# Mutating a nanobody against nucleoid-associated protein HND54_04820

The target was nucleoid-associated protein HND54_04820 from Bacteroidota.

Target sequence: MFGDMMGKLQEMKQKSEEVKNRLDTMSVEADAENGLIKVVCTGNRKITSITIDQSLMADGDKEQLEDLTVLAINRALDKAEKVAEAEMAGIAKGMLPGM

Starting nanobody, numbered sequentially along the chain: DVQLQESGGGSVQAGGSLTLSCTASGLTSIFNVLGWYRQAPGKERELIATIMYNGFALYKDSVQGRFIITRDNTGDNTKSTVTLQMNRLKPEDTAVYYCNTYLLVSDDETWGQGTRVTVSS

A model of the two together, with the target as the first chain:
């Protein structure tokens, strides 16, 4: 009885470490302004690249660039969060009997 | 540093209900479990309910069906509030109840100060 609960907790710990390591190797991409700004992050929400189209540099609108970059970053982080939540949900399913 | 703020507890007659609450702050990822342990006089501290960030919960057999653990998380993953609803309480549920945070990757634990629950016949 206690062994079942404590054993499941230990399994949860082990699987969570595996998920964290897998998320570190994933690439999640989002964009703003129809692809003129692209952001890539890991599944653990670490930004790995930002790409800005030359046309936005030509306009010289600093505020637009800043706003679009923030938007693209937040979209990437939201996607990464959803990926991490889906991976975490898989841990619970794997621990249910017959699943 | 994880910090825990506990509330709730008290005395009730057998068959009554109580709600315990615990807010964990200083969390740095979704890879944690929150839970409740209890310790009756002269007994070992025991894990009675635990809950993952996504709401998946585990219960000790003796409280299954009577206790309900739920969890609310902030959107930035730094704070969570866990609630233990204790229904149909029995004298053997009398104990000090401890909130616990276990960080799944680092093995770090943080314990609350403890909240006394007394169930009289």
């Amino acid at each position: 009885m206690f062994g079942d609960m404590m054993g499941k907790l230990q399994e949860m710990k082990q699987k969570s470490e595996e998920v964290k390591n897998r998320l570190d190797t994933m690439s999640v991409e989002a964009d703003a302004e129809n692809g003129l700004i692209k952001v890539v992050c890991t599944g653990n929400r670490k930004i790995t690249s930002i790409t800005i189209d030359q046309s936005l540099m030509a306009d010289g609108d600093k505020e637009q660039l800043e706003d679009l970059t923030v938007l693209a970053i937040n979209r990437a982080l939201d996607k990464a969060e959803k990926v991490a939540e889906a991976e975490m949900a898989g841990i619970a399913k794997g621990m249910l009997p017959g699943m | 540093d994880v910090q825990l703020q506990e509330s709730g507890g008290g005395s009730v007659q057998a068959g009554g209900s109580l709600t315990l609450s615990c807010t964990a702050s200083g969390l740095t990822s979704i890879f944690n479990v929150l839970g409740w342990y209890r310790q009756a006089p002269g007994k070992e501290r025991e894990l009675i309910a635990t809950i993952m960030y996504n709401g998946f919960a585990l219960y000790k057999d003796s409280v299954q069906g009577r206790f309900i653990i739920t969890r609310d998380n902030t959107g930035d993953n730094t704070k969570s509030t866990v609630t233990l609803q204790m229904n149909r309480l029995k004298p053997e549920d009398t104990a000090v109840y401890y909130c616990n945070t276990y960080l799944l990757v680092s093995d770090d634990e943080t314990w609350g100060q403890g909240t006394r629950v007394t169930v009289s016949s």

All structures and binding outcomes described here were computed, and none was measured.

## F31I and L58V

When F31I and L58V were put into the binder, predicted affinity fell steeply. The starting design therefore remained the template, the best design so far and the basis of the next candidate. Its CDR1 residue Phe31 had lain against target Ser16, Val19, Lys20, Leu23 and Met88, while Leu58 in CDR2 met target Lys8. Both replacements were smaller and β-branched, but the candidate could not be placed reliably, and neither could be blamed alone.

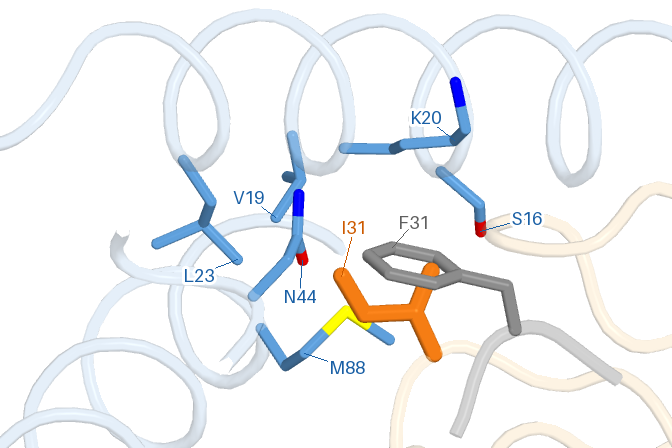
F31I beside target Ser16, Val19, Lys20, Leu23 and Met88, with the old side chain gray, the new one orange and target residues blue. Dashes in these pictures mark polar contacts in a single prediction; the text counts only contacts that most of the models share.

## I30F and L104K

The I30F/L104K candidate showed reduced predicted binding and was dropped. Binder Ile30 had rested on target Ala84 and Met88, and Leu104 in CDR3 on target Lys13 and Ser16. No dependable binding geometry emerged. The ring may have been too bulky at position 30, or the new lysine may have been repelled by Lys13.

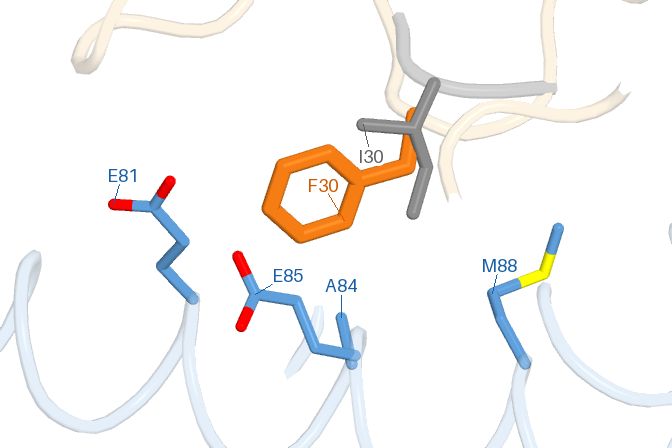
I30F with target Glu81, Ala84, Glu85 and Met88.

## F31H

Following F31H, the complex was predicted to be far less stable, and the template stood. The binder's position became uncertain, this time through a single mutation. Histidine kept a flat ring but was smaller and more polar, suggesting that the patch around target Val19, Leu23 and Met88 needed phenylalanine's broad hydrophobic face.

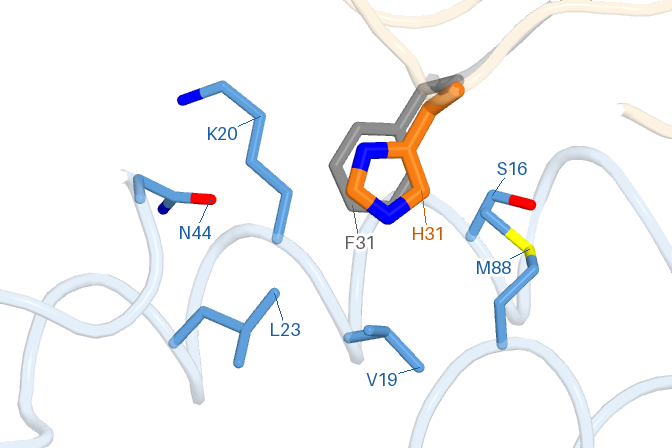
F31H laid onto the template's pose, with target Ser16, Val19, Lys20, Leu23 and Met88.

## I30M and F31E

The computed affinity of the I30M/F31E candidate came out far behind the template's, and it was discarded. No trustworthy arrangement replaced the contacts that binder Ile30 and Phe31 had made around target Met88. A carboxylate would be costly to bury in Phe31's largely nonpolar site, which fitted the earlier losses there, although the effect of I30M was not separated.

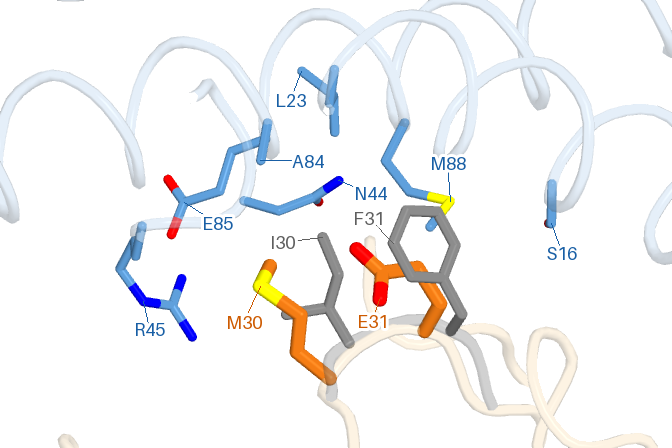
F31E and I30M laid onto the template's pose, with target Ser16, Leu23, Ala84 and Met88.

## Y102L

Y102L was classed as affinity-enhancing in the prediction and became the template. In CDR3, binder Tyr102 had contacted target Lys13, whereas Leu102 reached both Lys13 and Leu9. An aliphatic side chain apparently fitted better between the target leucine and the lysine's hydrocarbon stem. Elsewhere, binder Asn77 gained a hydrogen bond to target Glu81, which may also have helped.

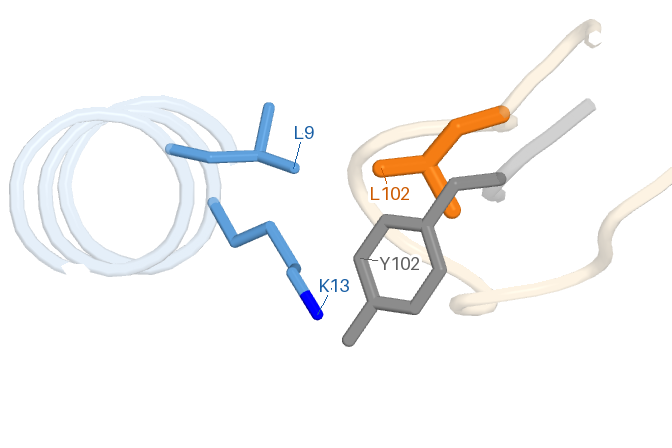
Y102L with target Leu9 and Lys13.

## Y53L and V105D

With Y53L and V105D in the binder, predicted affinity roughly held, and neither was retained. Binder Tyr53 in CDR2 had only grazed target Met88, while leucine settled against it. In CDR3, Val105's nonpolar contact with target Lys20 became a salt bridge from Asp105. The lack of net benefit may have reflected the cost of stripping water from the paired charges.

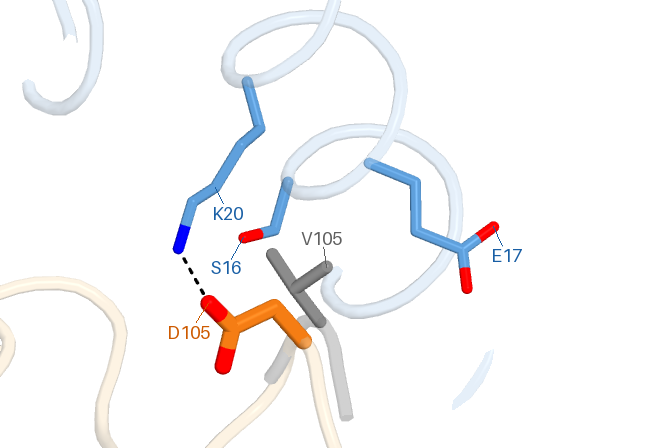
V105D with target Ser16, Glu17 and Lys20.

## F56L and L104K

The F56L/L104K candidate showed greatly reduced predicted binding and was rejected. Binder Phe56 in CDR2 had covered a hydrophobic cluster of target Met12, Ala92, Met95 and Leu96, and Leu104 had adjoined target Met12, Lys13 and Ser16. The new complex was too uncertain to interpret. Leucine offered less surface than the ring, and lysine again brought positive charge toward Lys13, so either could have contributed.

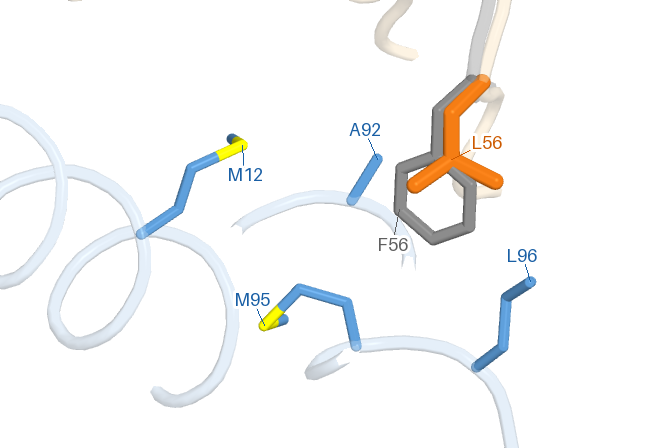
F56L with target Met12, Ala92, Met95 and Leu96.

## L58Q and D107R

Following L58Q and D107R, the modelled complex was much less stable, and the template was kept. Binder Leu58 had leaned on target Lys8, and Asp107 in CDR3 had formed a salt bridge with target Lys13. The candidate found no convincing orientation. Reversing the charge plausibly turned attraction into repulsion, though the more polar Gln58 may have shared responsibility.

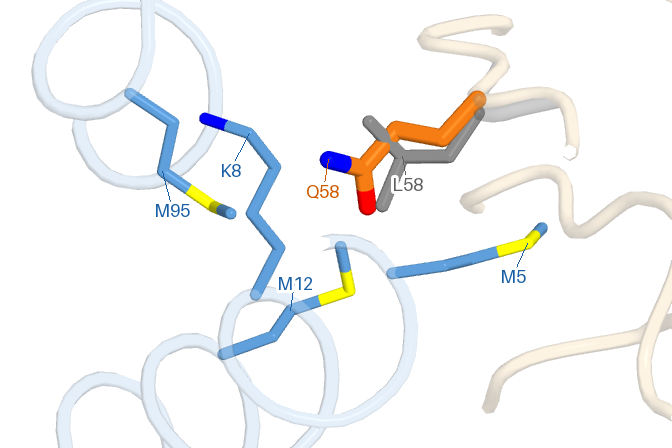
L58Q laid onto the template's pose, with target Met5, Lys8, Met12 and Met95.

## N54W and Y59Q

The predicted affinity of N54W/Y59Q came out behind the template's, so this CDR2 pair was set aside. Binder Asn54 had skimmed target Met88, Ala89 and Ala92, whereas tryptophan lay against Glu85 and Met88. Binder position 59 brushed target Met5 both before and after. Meanwhile, binder Met52 lost its contact with Met88, suggesting that the large indole made its contacts at a neighbor's expense.

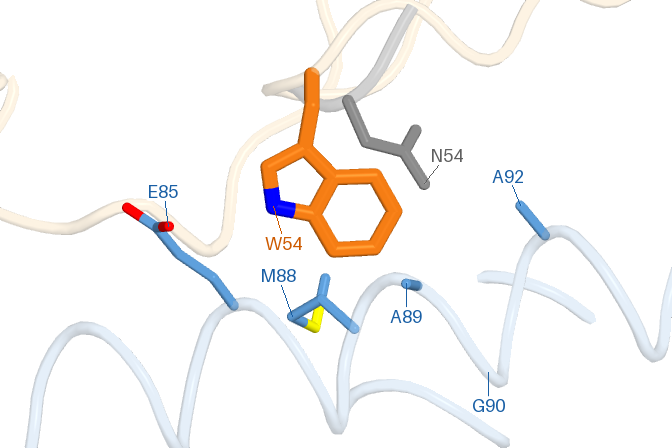
N54W with target Glu85, Met88, Ala89 and Ala92.

## Y53W and F56L

The Y53W/F56L pair was predicted to be strongly affinity-lowering and was not adopted. It enlarged binder residue 53, previously at the fringe of target Met88, and shrank Phe56 over target Met12, Ala92, Met95 and Leu96. No reliable complex resulted. Both candidates carrying F56L had now fared badly, but each had included another mutation.

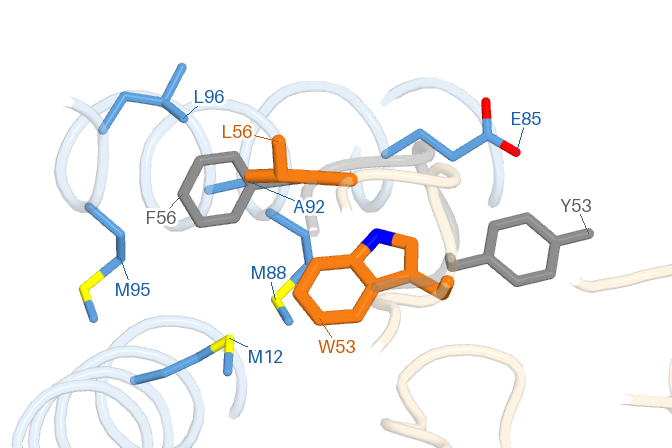
F56L and Y53W with target Met12, Glu85, Met88, Ala92, Met95 and Leu96.

## F56W and L58W

When F56W and L58W were introduced, predicted affinity dropped sharply, leaving the template in place. Binder Phe56 had occupied the cluster around target Met12 and Leu96, with Leu58 nearby against target Lys8. The candidate's placement was unresolved. Two indoles so close together may have crowded the interface despite their hydrophobic character.

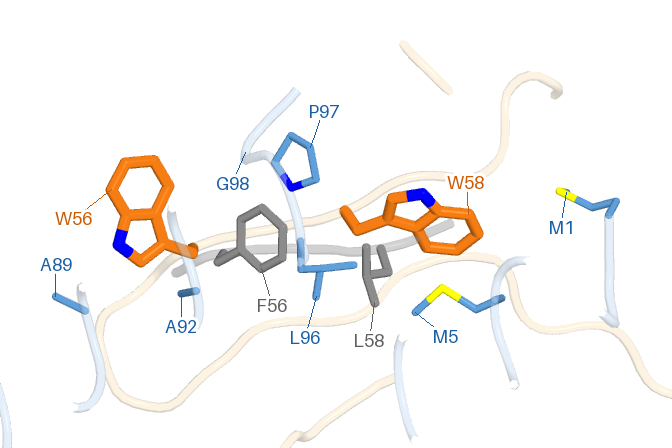
F56W and L58W with target Met5, Ala89, Ala92 and Leu96.

## T50V and D107S

The T50V/D107S candidate showed much weaker predicted binding and was abandoned. Binder Thr50 in CDR2 had made only glancing contact with target Met5, and valine preserved its shape while removing its hydroxyl. Serine removed the charge with which binder Asp107 had paired with target Lys13. Without a credible model of the complex the cause remained open, but both candidates lacking Asp107 had suffered large losses.

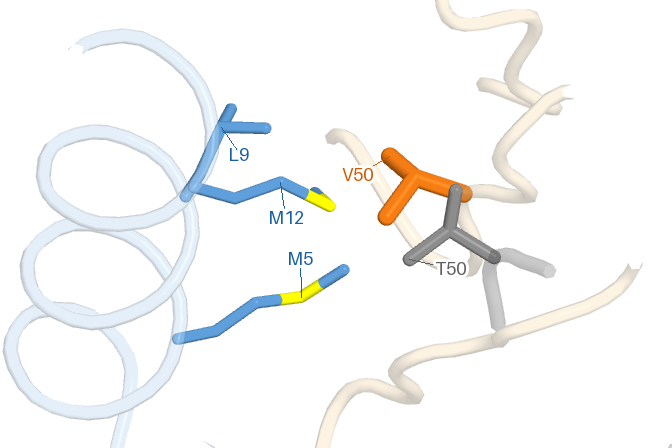
T50V with target Met5, Leu9 and Met12.

## Y53R and N54V

Following Y53R and N54V, the complex was predicted to be more stable, and both joined Y102L in the template. Binder Tyr53 and Asn54 had been only loosely engaged. Arg53 now formed a salt bridge with target Glu85, and Val54 fitted against target Met88 and Ala89. Charge pairing beside a compact hydrophobic contact plausibly suited this helix, though the contributions were not separated. In CDR1, Phe31 gained contact with target Lys20 and lost Leu23, while Ile30 lost Glu85.

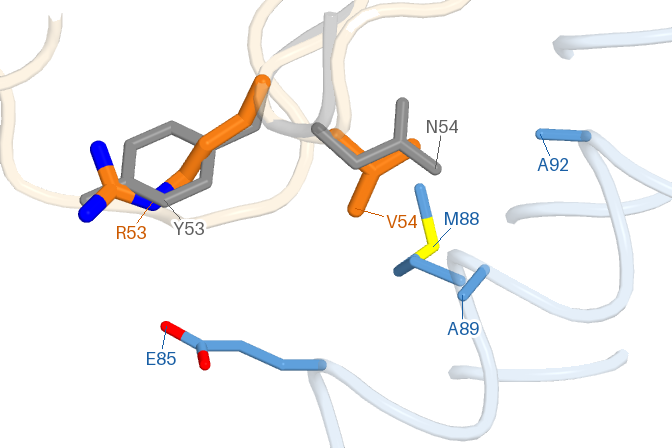
N54V and Y53R with target Glu85, Met88, Ala89 and Ala92.

## F56S

The predicted affinity of F56S came out behind the template's, and phenylalanine was kept. Binder Ser56 retained target Ala92 but no longer reached Met12, Met95 or Leu96. New contacts from binder Phe31 to target Leu23 and from binder Met52 to Ala92 evidently did not compensate. This single mutation supported a role for the ring in covering the cluster. Its loss was milder than those with F56L, hinting that the accompanying mutations had mattered there.

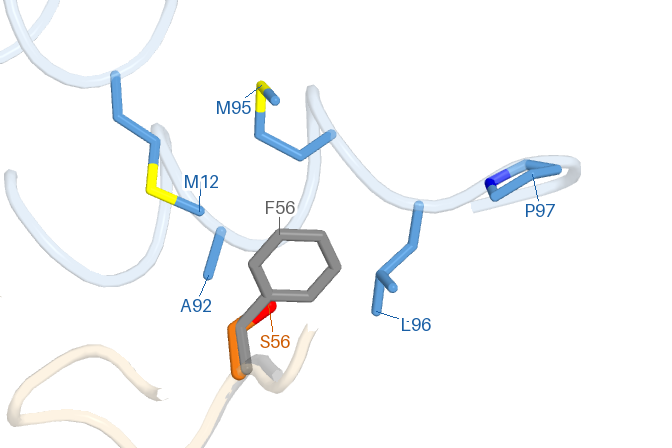
F56S with target Met12, Ala92, Met95 and Leu96.

## S106T and E109Q

The S106T/E109Q pair was classed as roughly affinity-preserving in the prediction and was not carried forward. Neither CDR3 position touched the target consistently, before or after mutation. Adding a methyl group and removing a charge therefore probably had little to act on.

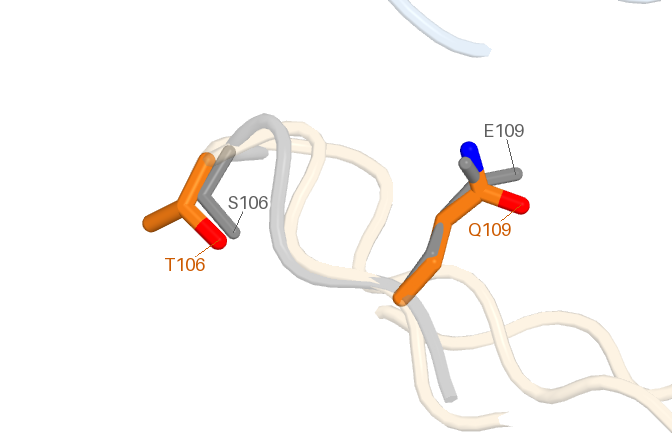
S106T and E109Q, with no target residue close enough to be drawn.

## M52P

When M52P was put into CDR2, predicted affinity fell, and the mutation was declined. Proline still touched target Met12, as binder Met52 had. However, binder Phe56 lost target Met12 and Met95, and Leu58 also lost Met12. CDR1 gained contacts with target Leu9, Leu23 and Glu85, without making up the difference. Proline's constrained backbone may have shifted CDR2, preserving the local contact while disturbing its neighbors.

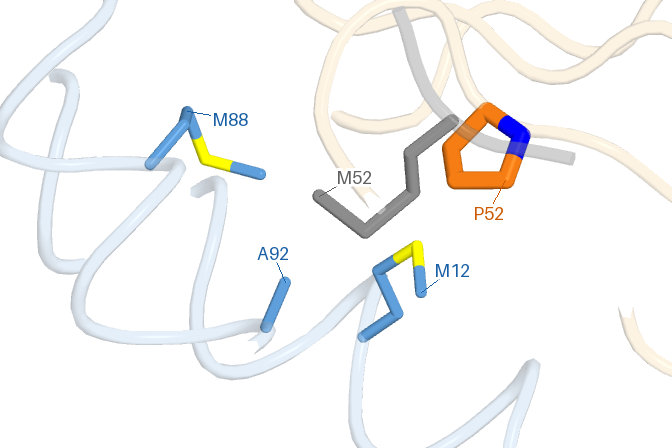
M52P with target Met12, Met88 and Ala92.

## V33T and R53K

The V33T/R53K candidate showed essentially unchanged predicted binding, and the template stayed. In CDR1, binder Val33 had lightly touched target Met12, while threonine made no lasting contact. Lys53 did not maintain Arg53's salt bridge with target Glu85, although binder Ile30 regained contact with that residue. The even outcome suggested that the bridge was dispensable or its loss was offset.

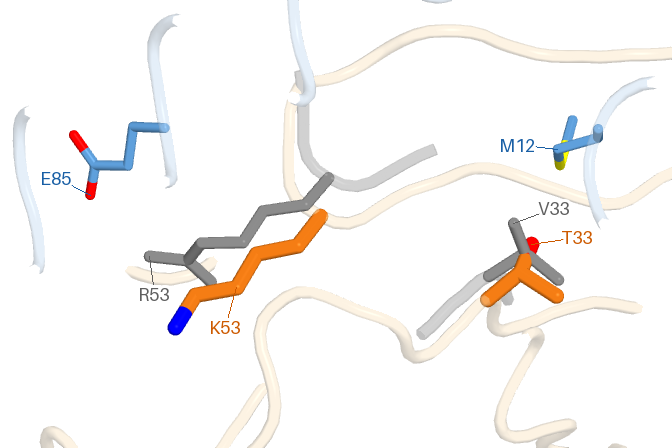
R53K and V33T with target Met12 and Glu85.

## I30V and N32Y

Following I30V and N32Y, the modelled complex was more stable, and this CDR1 pair entered the template. Binder Ile30 had contacted target Ala84, whereas the smaller valine reached Ala84, Glu85 and Met88. Binder Arg53 and Val54 also gained close contact with Glu85, as though the helix could now sit more snugly. Neither Asn32 nor Tyr32 steadily touched the target, but an indirect effect on the loop could not be excluded.

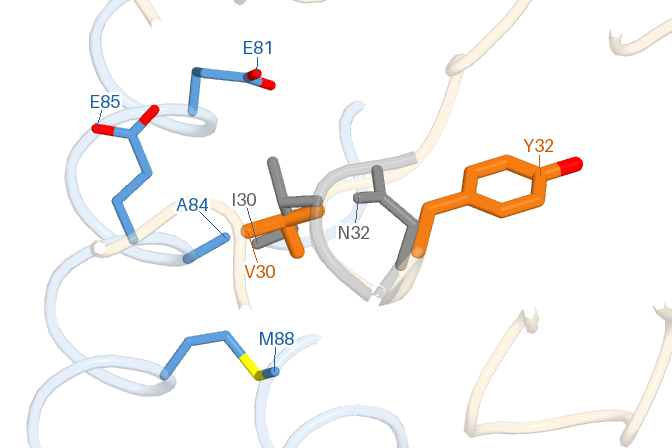
I30V and N32Y with target Glu81, Ala84, Glu85 and Met88.

## V54W

The predicted affinity of V54W came out behind the template's, and valine was retained. Binder Trp54 kept target Met88 and Ala89 but gave up Val54's contact with Glu85. Binder Met52 lost target Met88, just as it had with N54W/Y59Q, and binder Val105 lost target Glu17. The repeated pattern suggested that tryptophan was too bulky here for the surrounding residues to seat properly.

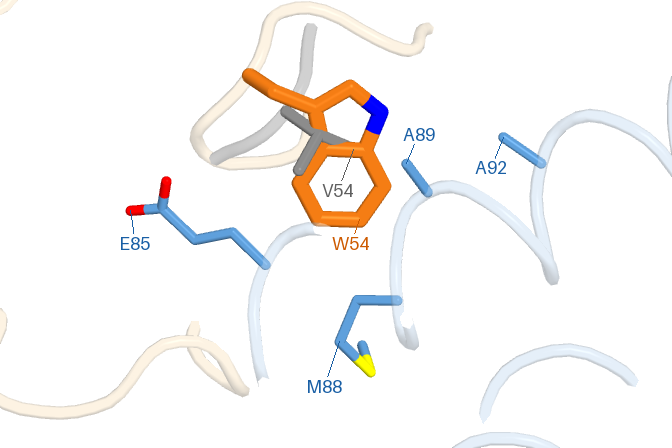
V54W with target Glu85, Met88, Ala89 and Ala92.

## The final design and the target's preferences

The best design carried I30V, N32Y, Y53R, N54V and Y102L. Its predicted binding was far better than that of the starting nanobody, although the modelled interface was only moderately certain.

Final sequence: DVQLQESGGGSVQAGGSLTLSCTASGLTSVFYVLGWYRQAPGKERELIATIMRVGFALYKDSVQGRFIITRDNTGDNTKSTVTLQMNRLKPEDTAVYYCNTLLLVSDDETWGQGTRVTVSS

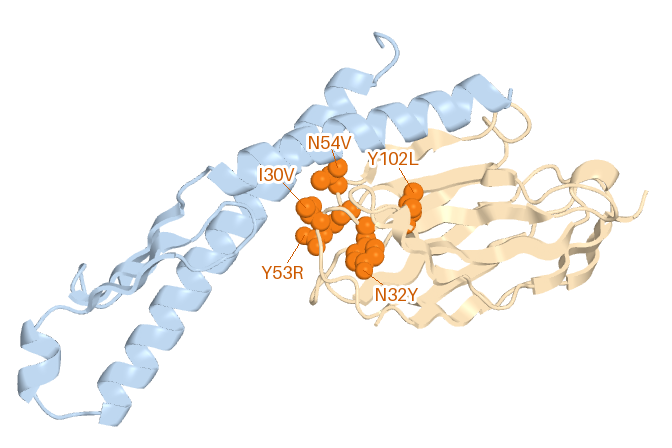
The final complex, with the target pale blue, the binder pale orange and side chains that differ from the start as orange spheres.

The predictions favored hydrophobic coverage of the target's helices, anchored by phenylalanine at binder positions 31 and 56. Phe31 spanned target Ser16, Val19, Lys20, Leu23 and Met88, while Phe56 covered Met12, Ala92, Met95 and Leu96. Around them, aliphatic side chains were favored: binder Met52, Leu58 and Leu104 converged on target Met12, Leu102 met Leu9, and compact valines at 30 and 54 flanked Glu85 and Met88. Framework Leu47 contacted target Met5 and Met6 but was never varied.

The favored designs also paired opposite charges. Binder Asp107 bridged to target Lys13, and Arg53 to target Glu81 and Glu85, although a candidate without the Arg53 bridge did about as well. Binder Asp61 remained near the like-charged target Asp4, a possible liability that went untested.

The predictions argued most directly against histidine at binder position 31, serine at 56, proline at 52 and tryptophan at 54. From paired mutations alone, they also cautioned against other replacements of Phe31, Phe56 or Leu58, larger residues at 30, positive charge near target Lys13 and removal of Asp107. Overall, they favored side chains that filled their own sites without displacing their neighbors.